# Nanobody substitutions against ribosomal protein bS16

The target is the bacterial small ribosomal subunit protein bS16.

Target sequence: MVKIRLTRVGAKNKPAYRIVAMDSREPRDGKHLEILGFYDPKTDPATIQLKEERILYWLSQGAQPTDTVLSILKRYGVWDKFLAMKKSAKSSA

Starting nanobody, numbered sequentially along the chain: QVKLQQSGGGLVQPGGSLRLSCAASESIDDIDMAGWYRQAPGNQRELVATIAGRTTTKYADSVKGRFTISRDNAKNTVYLQMNNLEPGDTAVYYCNLLRIYGDGGGEDYWGQGTQVTVSS

Predicted starting complex, target first:
């Protein structure tokens, strides 16, 4: 099963994160399949980057976001785009 | 366990202004993202504004230029300044905080909601 999750990078104080697709059997800091985004709260302004098209691809393949990633995707409109894509695909079958 | 108390809603005429407040029961220094959502009757809850870190903001197209999200960590409070209000802004407004832990997990905290009604 593929998960979409945050993985920690950066220094010990307030870490930065990659958003990644990875096999759920891998350790949290194990190999990932693809980097899908980046979040760094330490920069000013804070850095948030989402590879929307790649996130939508993995979601369409059945990847499961963690609750935290889901919250971010809803906040930035990516989850709504996925739901709209899923509804359209179902209607055209 | 963070508890959120919202205030500042009410009835206002078109063109008016309101400032919504969302006070946290604990320090918000470590909160990663804050946001305001709204839900009108019969509709799904929609994002209005979000702030990542202290200054990185994003707004729904329908409110851009009229609404401003901010946070004041000294007061443990997140604000939504709403100017030039329109009847279409009528909804229950919810504040939300997202905390991300070092392991990549996180928690969402939600306020109780406050009614904003824009009517002549």
């Amino acid at each position: 099963m593929v998960k979409i999750r945050l993985t920690r990078v950066g220094a010990k104080n307030k870490p930065a994160y990659r958003i990644v697709a990875m096999d759920s059997r891998e350790p949290r800091d194990g190999k990932h399949l693809e980097i899908l985004g980046f979040y760094d709260p330490k920069t000013d302004p804070a850095t948030i980057q989402l590879k929307e098209e790649r996130i939508l691809y993995w979601l369409s393949q059945g990847a499961q976001p963690t609750d935290t990633v889901l919250s971010i995707l809803k906040r930035y409109g990516v989850w709504d785009k996925f739901l709209a894509m899923k509804k359209s695909a179902k209607s055209s079958a | 366990q963070v508890k959120l108390q919202q205030s500042g809603g009410g009835l206002v005429q078109p063109g008016g202004s309101l400032r919504l407040s969302c006070a946290a029961s604990e320090s918000i220094d470590d909160i990663d993202m804050a946001g305001w959502y709204r839900q009108a009757p019969g509709n799904q809850r929609e994002l209005v504004a979000t702030i990542a870190g202290r200054t990185t903001t994003k707004y729904a197209d329908s409110v851009k230029g009229r609404f401003t999200i901010s946070r004041d960590n000294a007061k443990n409070t997140v604000y939504l300044q709403m100017n030039n209000l329109e009847p279409g802004d009528t909804a229950v407004y919810y504040c939300n905080l997202l905390r991300i832990y070092g392991d990549g997990g996180g928690e969402d905290y939600w306020g109780q909601g406050t009614q904003v009604t824009v009517s002549s």

Every structure and binding outcome here is a prediction, with no measurement behind it.

## CDR3 and CDR1 around target S71, R8 and Y39

The first trial makes the substitution L98F in the binder's CDR3, where leucine rests against target S71. Computed binding falls sharply, and the starting design remains the parent sequence. The model cannot place the variant with confidence, so there are no new contacts to read. The rigid ring may be too large for the space that leucine fills.

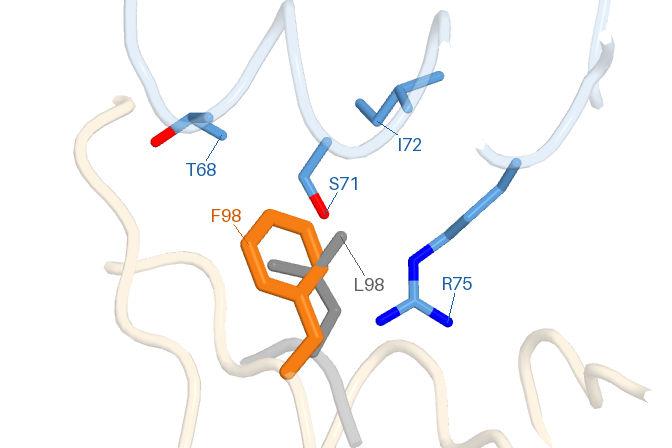
L98F is shown with the old side chain in gray, the new one in orange, and target T68, S71, I72 and R75 in blue. The close-ups each come from a single predicted structure, whose polar contacts are dashed; the discussion ignores those that don't recur across predictions.

G102R replaces a CDR3 glycine that only grazes target R8, P15 and Y17. The variant performs about as well as the parent sequence in silico and is not kept. The arginine brings a positive charge close to that of target R8, apparently at little net cost.

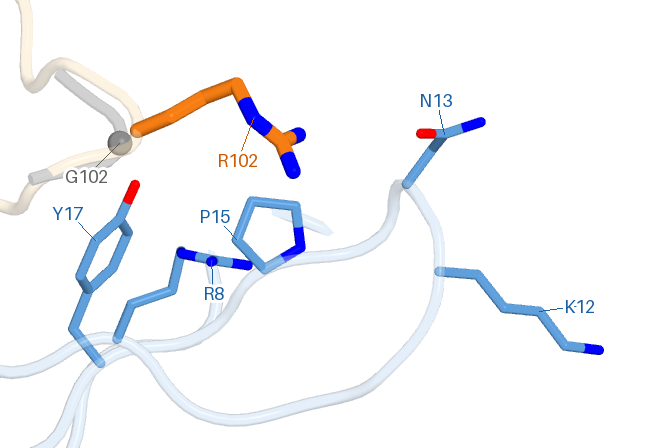
G102R is shown with target R8, K12, N13, P15 and Y17.

M33F changes a CDR1 methionine that lies against target Y39, I72, R75 and Y76. Computed binding holds level, and the parent sequence stays. Phenylalanine meets the same residues, while binder D32 loses its backbone hydrogen bond to target Y39. This patch seems to accept either hydrophobic side chain.

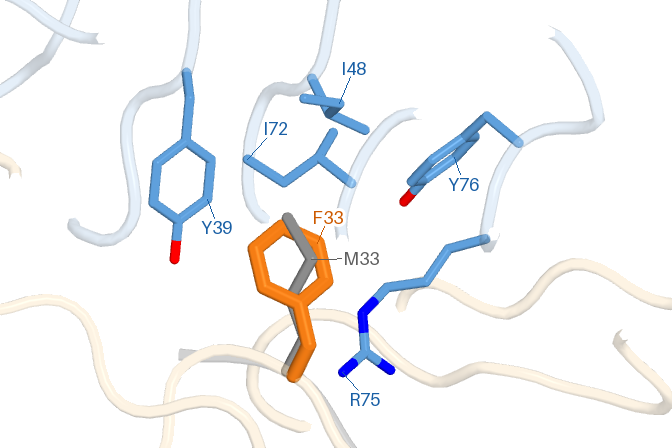
M33F is shown among target Y39, I48, I72, R75 and Y76.

I31S+M33F+G102R combines the previous two substitutions with one at binder I31, which has no steady contact with the target. The combination outperforms the parent sequence in silico, and all three substitutions are carried forward. Binder S31 makes a backbone hydrogen bond to target Y39, as binder D32 gives up its hydrogen bonds and packing there. Binder D30 gains a salt bridge to target K42, and binder F33 and R102 make the contacts they made singly. Serine may let CDR1 settle differently, but I31S is not tested alone, so the gain belongs to the set.

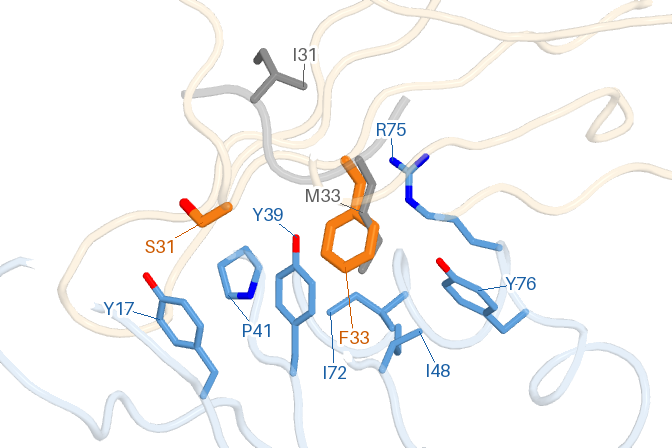
I31S and M33F are shown with target Y17, Y39, P41, I72, R75 and Y76.

## CDR2 at target P45 to I48, and the charges of CDR3

T56R alters a CDR2 threonine that hydrogen bonds to the backbone of target A46. Computed binding goes up, and the substitution joins the parent sequence. Arginine keeps that bond and also lies along target P45, A46 and I48. No salt bridge appears, so the benefit probably comes from the long side chain covering this nonpolar patch.

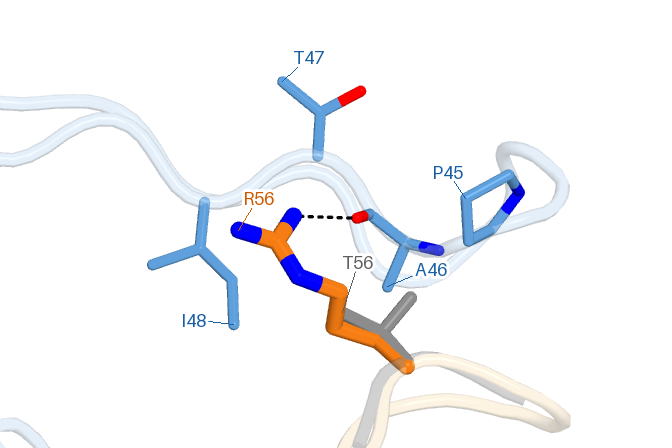
T56R is shown with target P45, A46, T47 and I48.

R102K exchanges the CDR3 arginine that now presses against the like-charged target R8. By the model, the variant is about as likely to bind, so arginine stays. Lysine only brushes target R8 and Y17, which suggests that the contact between the arginines contributes little on balance.

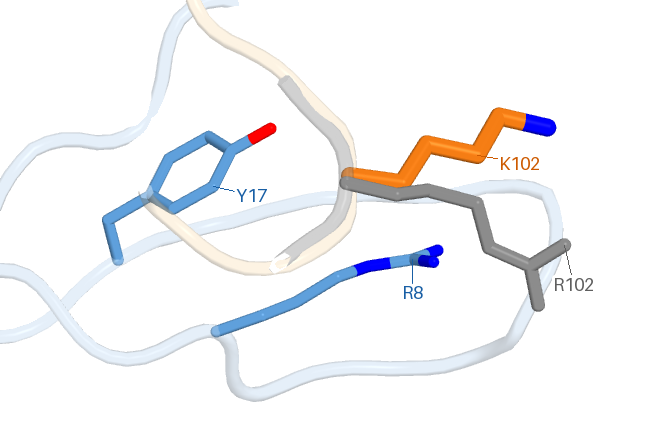
R102K is shown with target R8 and Y17.

The next trial is S31D+D103T+D108P. Binder S31 touches target Y17 and has a backbone hydrogen bond to target Y39, while binder D103 forms a salt bridge with target R28. Binder D108 has a hydrogen bond to target S71 and a salt bridge to target R75. The variant underperforms by a wide margin in silico and is dropped. No reliable complex is predicted. Proline cannot make the polar contacts of binder D108 and may distort CDR3, but the other substitutions could share the blame.

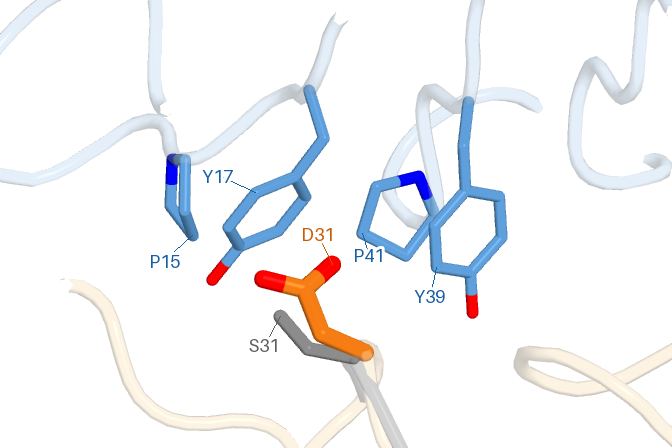
S31D is shown on the earlier design's pose, with target P15, Y17, Y39 and P41.

R56V replaces the CDR2 arginine that spans target P45, A46 and I48 and bonds to the A46 backbone. Computed binding drops steeply, so arginine is retained. Valine still touches target P45 and A46, but misses I48 and has no side-chain hydrogen bond to offer. Binder T55 also loses its bond to target D44. Added packing in CDR1 apparently cannot make up for these losses.

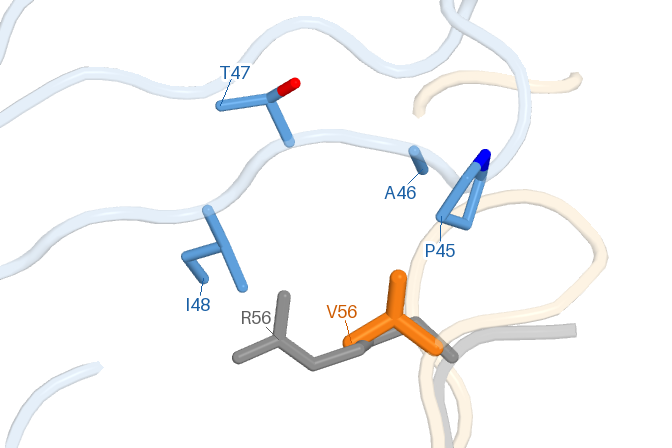
R56V is shown with target P45, A46, T47 and I48.

## The target loop from P41 to A46, and CDR3 near target R8 and R28

D32E lengthens a CDR1 aspartate that now has only a glancing contact with target Y39. The model makes this variant less likely to bind, and it is set aside. Glutamate touches target Y39 just as lightly, while binder S31 and I100 gain packing with target P41 and Y39, respectively. These contacts do not explain the decline.

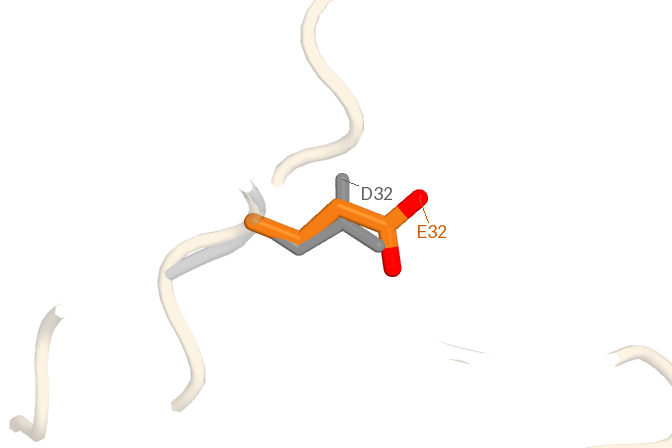
D32E is shown with no target residue close enough to draw.

D30S removes the CDR1 aspartate that forms a salt bridge with target K42. Computed binding is essentially unchanged, and the parent sequence stands. Serine merely skims target Y39 and P41. The salt bridge seems to be worth little, as is common for charge pairs exposed to water.

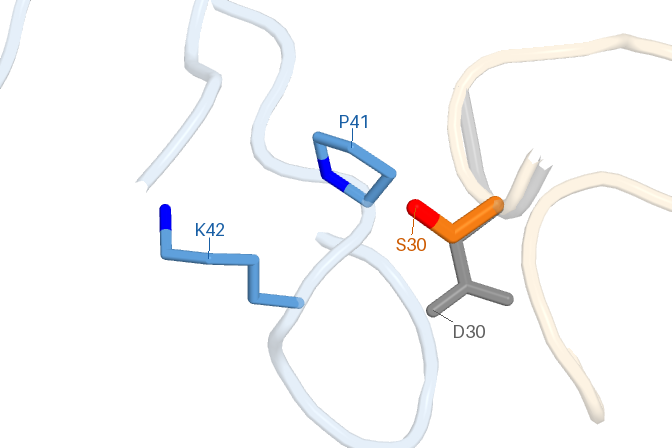
D30S is shown with target P41 and K42.

T55D changes the CDR2 threonine that hydrogen bonds to target D44. In silico it roughly matches the parent sequence, and it is not adopted. Aspartate sits near the negative charge of target D44, but also touches target P45 and bonds to the A46 backbone. Binder D30 and F33 add packing with target K42 and I48, respectively. Repulsion and new contacts may cancel.

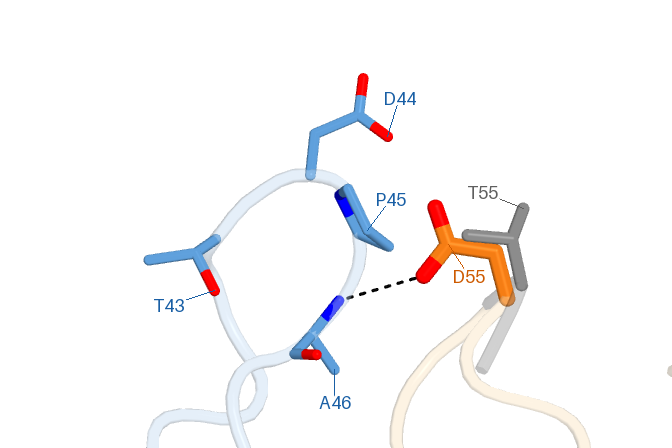
T55D is shown with target T43, D44, P45 and A46.

S31T adds a methyl group to the CDR1 serine that contacts target Y17 and Y39. The variant is no more or less likely to bind, by the model, and serine remains. Threonine keeps those contacts and adds target P15 and P41, while binder Y101 gains a backbone hydrogen bond to target Y17. There appears to be room for the methyl group but little reward for it.

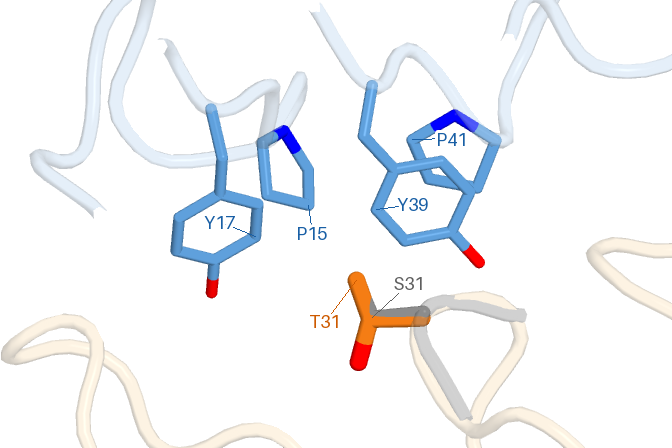
S31T is shown with target P15, Y17, Y39 and P41.

D30N puts a neutral amide in place of the binder aspartate paired with target K42. Computed binding stays about the same, so the substitution is left out. Asparagine trades the salt bridge for a backbone hydrogen bond to target Y39, again suggesting that the charge is dispensable.

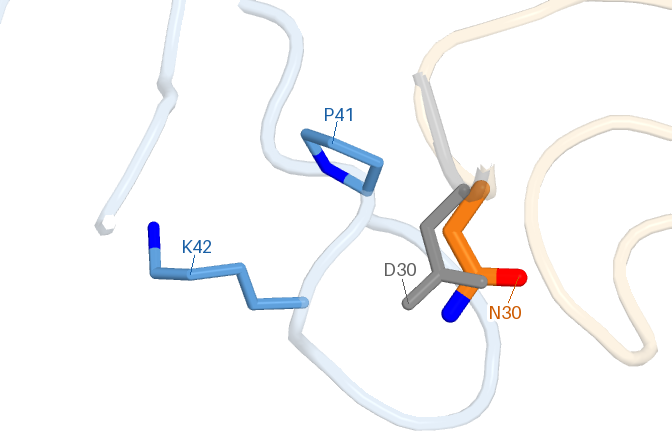
D30N is shown with target P41 and K42.

S31P+R56T+R102E changes a residue in each CDR. Binder S31 contacts target Y17 and Y39, binder R56 covers target P45, A46 and I48, and binder R102 lies against target R8. The variant underperforms in silico and is not kept. Proline holds the backbone bond to target Y39 and leans on P41 instead of Y17, which gains a backbone bond from binder Y101. Threonine keeps only the bond to target A46, and glutamate forms no salt bridge with target R8. Lost packing at binder position 56 is a plausible cause, given the T56R result, though this trial does not isolate it.

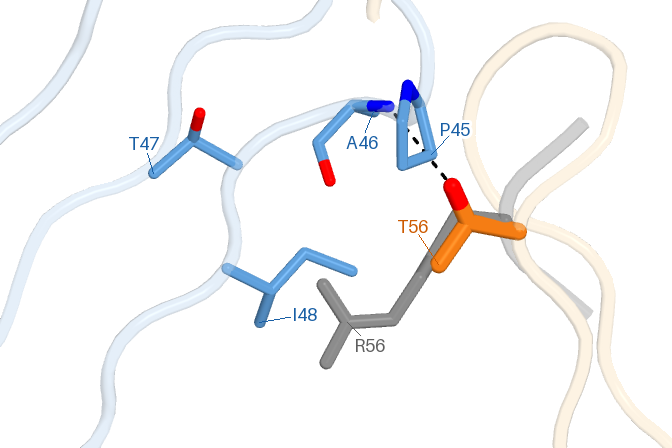
R56T is shown with target P45, A46, T47 and I48.

D103Y replaces the CDR3 aspartate that sits against target R28 in a salt bridge. Computed binding shows no real change, and aspartate stays. Tyrosine still lies against target R28, and binder Y101 gains a backbone bond to target Y17. This charge pair also looks replaceable.

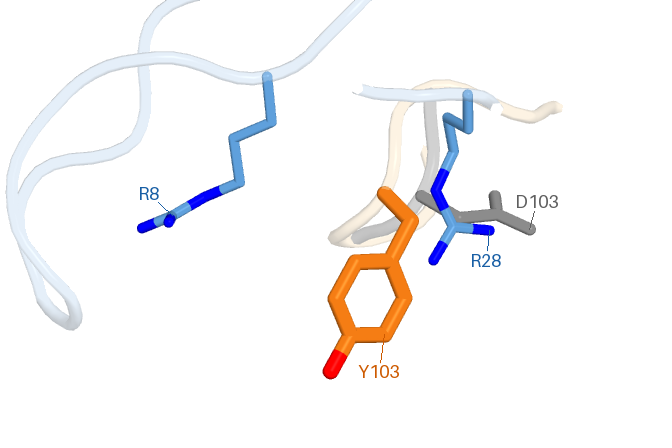
D103Y is shown with target R8 and R28.

D30L puts a hydrophobic side chain where the binder's aspartate pairs with target K42. The variant is more likely to bind, by the model, and becomes the parent sequence. Leucine nestles against target P41 and K42, and binder S31 gains a hydrogen bond to target Y17. Since serine and asparagine remove the charge without benefit, the likely advantage is nonpolar contact with the proline ring and the lysine's carbon chain.

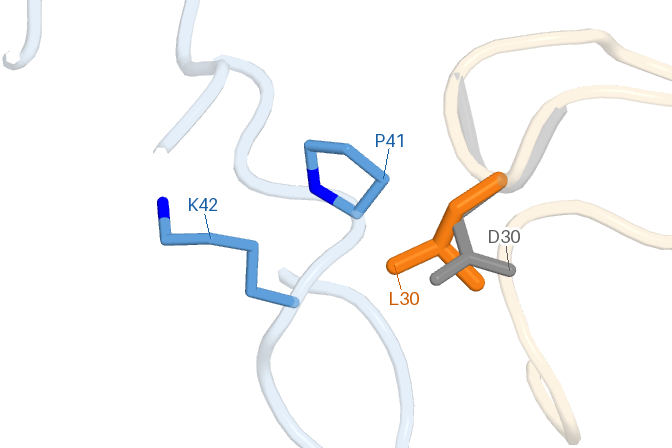
D30L is shown with target P41 and K42.

## CDR2 together with CDR3

R56G+D103N+G105P changes the binder arginine covering target P45, A46 and I48, plus CDR3 residues that now only graze target L6 and T68, respectively. Computed binding goes far down, and the parent sequence is retained. Glycine scarcely reaches target P45 and A46, while asparagine and proline make faint contact with target R28 and T68. Losing the arginine side chain fits the other results at position 56, although altered loop flexibility could also contribute.

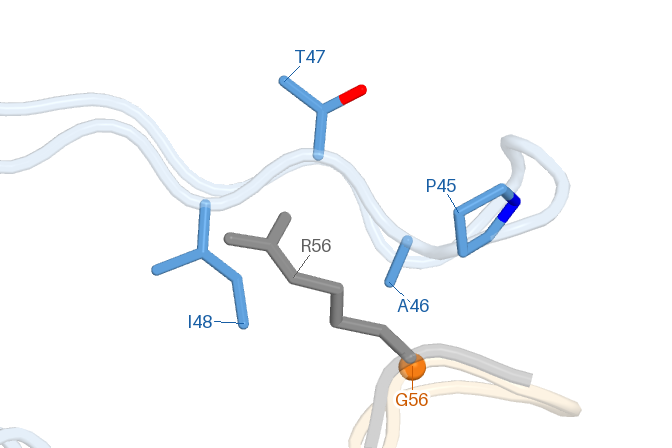
R56G is shown with target P45, A46, T47 and I48.

R56V+L98T+I100W changes that same arginine, along with binder L98, which rests on target S71, and binder I100, which meets target L6 and Y17. It underperforms heavily in silico and is discarded. The model finds no dependable placement for it. R56V is already very costly alone, so the effects of the polar threonine and bulky tryptophan cannot be separated.

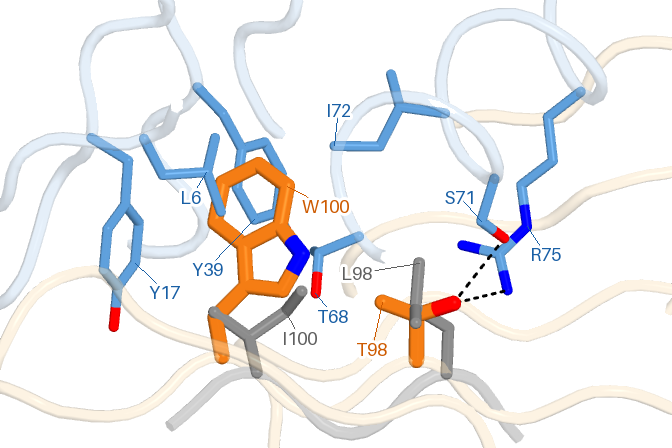
L98T and I100W are shown with target L6, Y17, Y39, T68, S71 and R75.

## The whole interface

The best design carries D30L+I31S+M33F+T56R+G102R. It far outperforms the starting nanobody in silico, and its interface is predicted with confidence.

Final sequence: QVKLQQSGGGLVQPGGSLRLSCAASESIDLSDFAGWYRQAPGNQRELVATIAGRTRTKYADSVKGRFTISRDNAKNTVYLQMNNLEPGDTAVYYCNLLRIYRDGGGEDYWGQGTQVTVSS

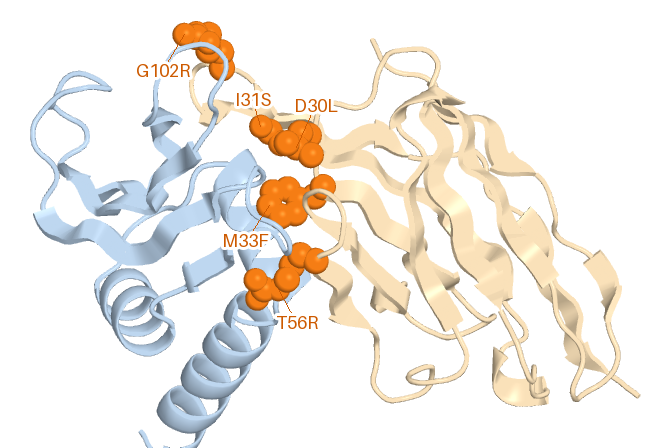
The final complex is shown with the target in pale blue, the binder in pale orange, and the side chains that differ from the start as orange spheres.

The predictions favor a long side chain at binder position 56 that both covers target P45, A46 and I48 and hydrogen bonds to the A46 backbone, as arginine does. In CDR1 they favor leucine at 30 against target P41 and K42, and accept serine or threonine at 31 beside target Y17 and Y39. Either methionine or phenylalanine at 33 suits the patch formed by target Y39, I72, R75 and Y76.

In CDR3, the favored designs keep aliphatic L98 against target S71, aliphatic I100 against target L6 and Y17, and acidic D108 bonded to target S71 and R75. The evidence for binder I100 and D108 is weaker, since they change only in combinations. Binder positions 55, 102 and 103 tolerate the single substitutions tried.

The predictions argue against shortening binder residue 56, placing phenylalanine at 98 or extending D32 to glutamate, and less certainly against proline at 108. Overall, they favor covering the nonpolar parts of the target from P41 to I48 while keeping the hydrogen bond to its backbone.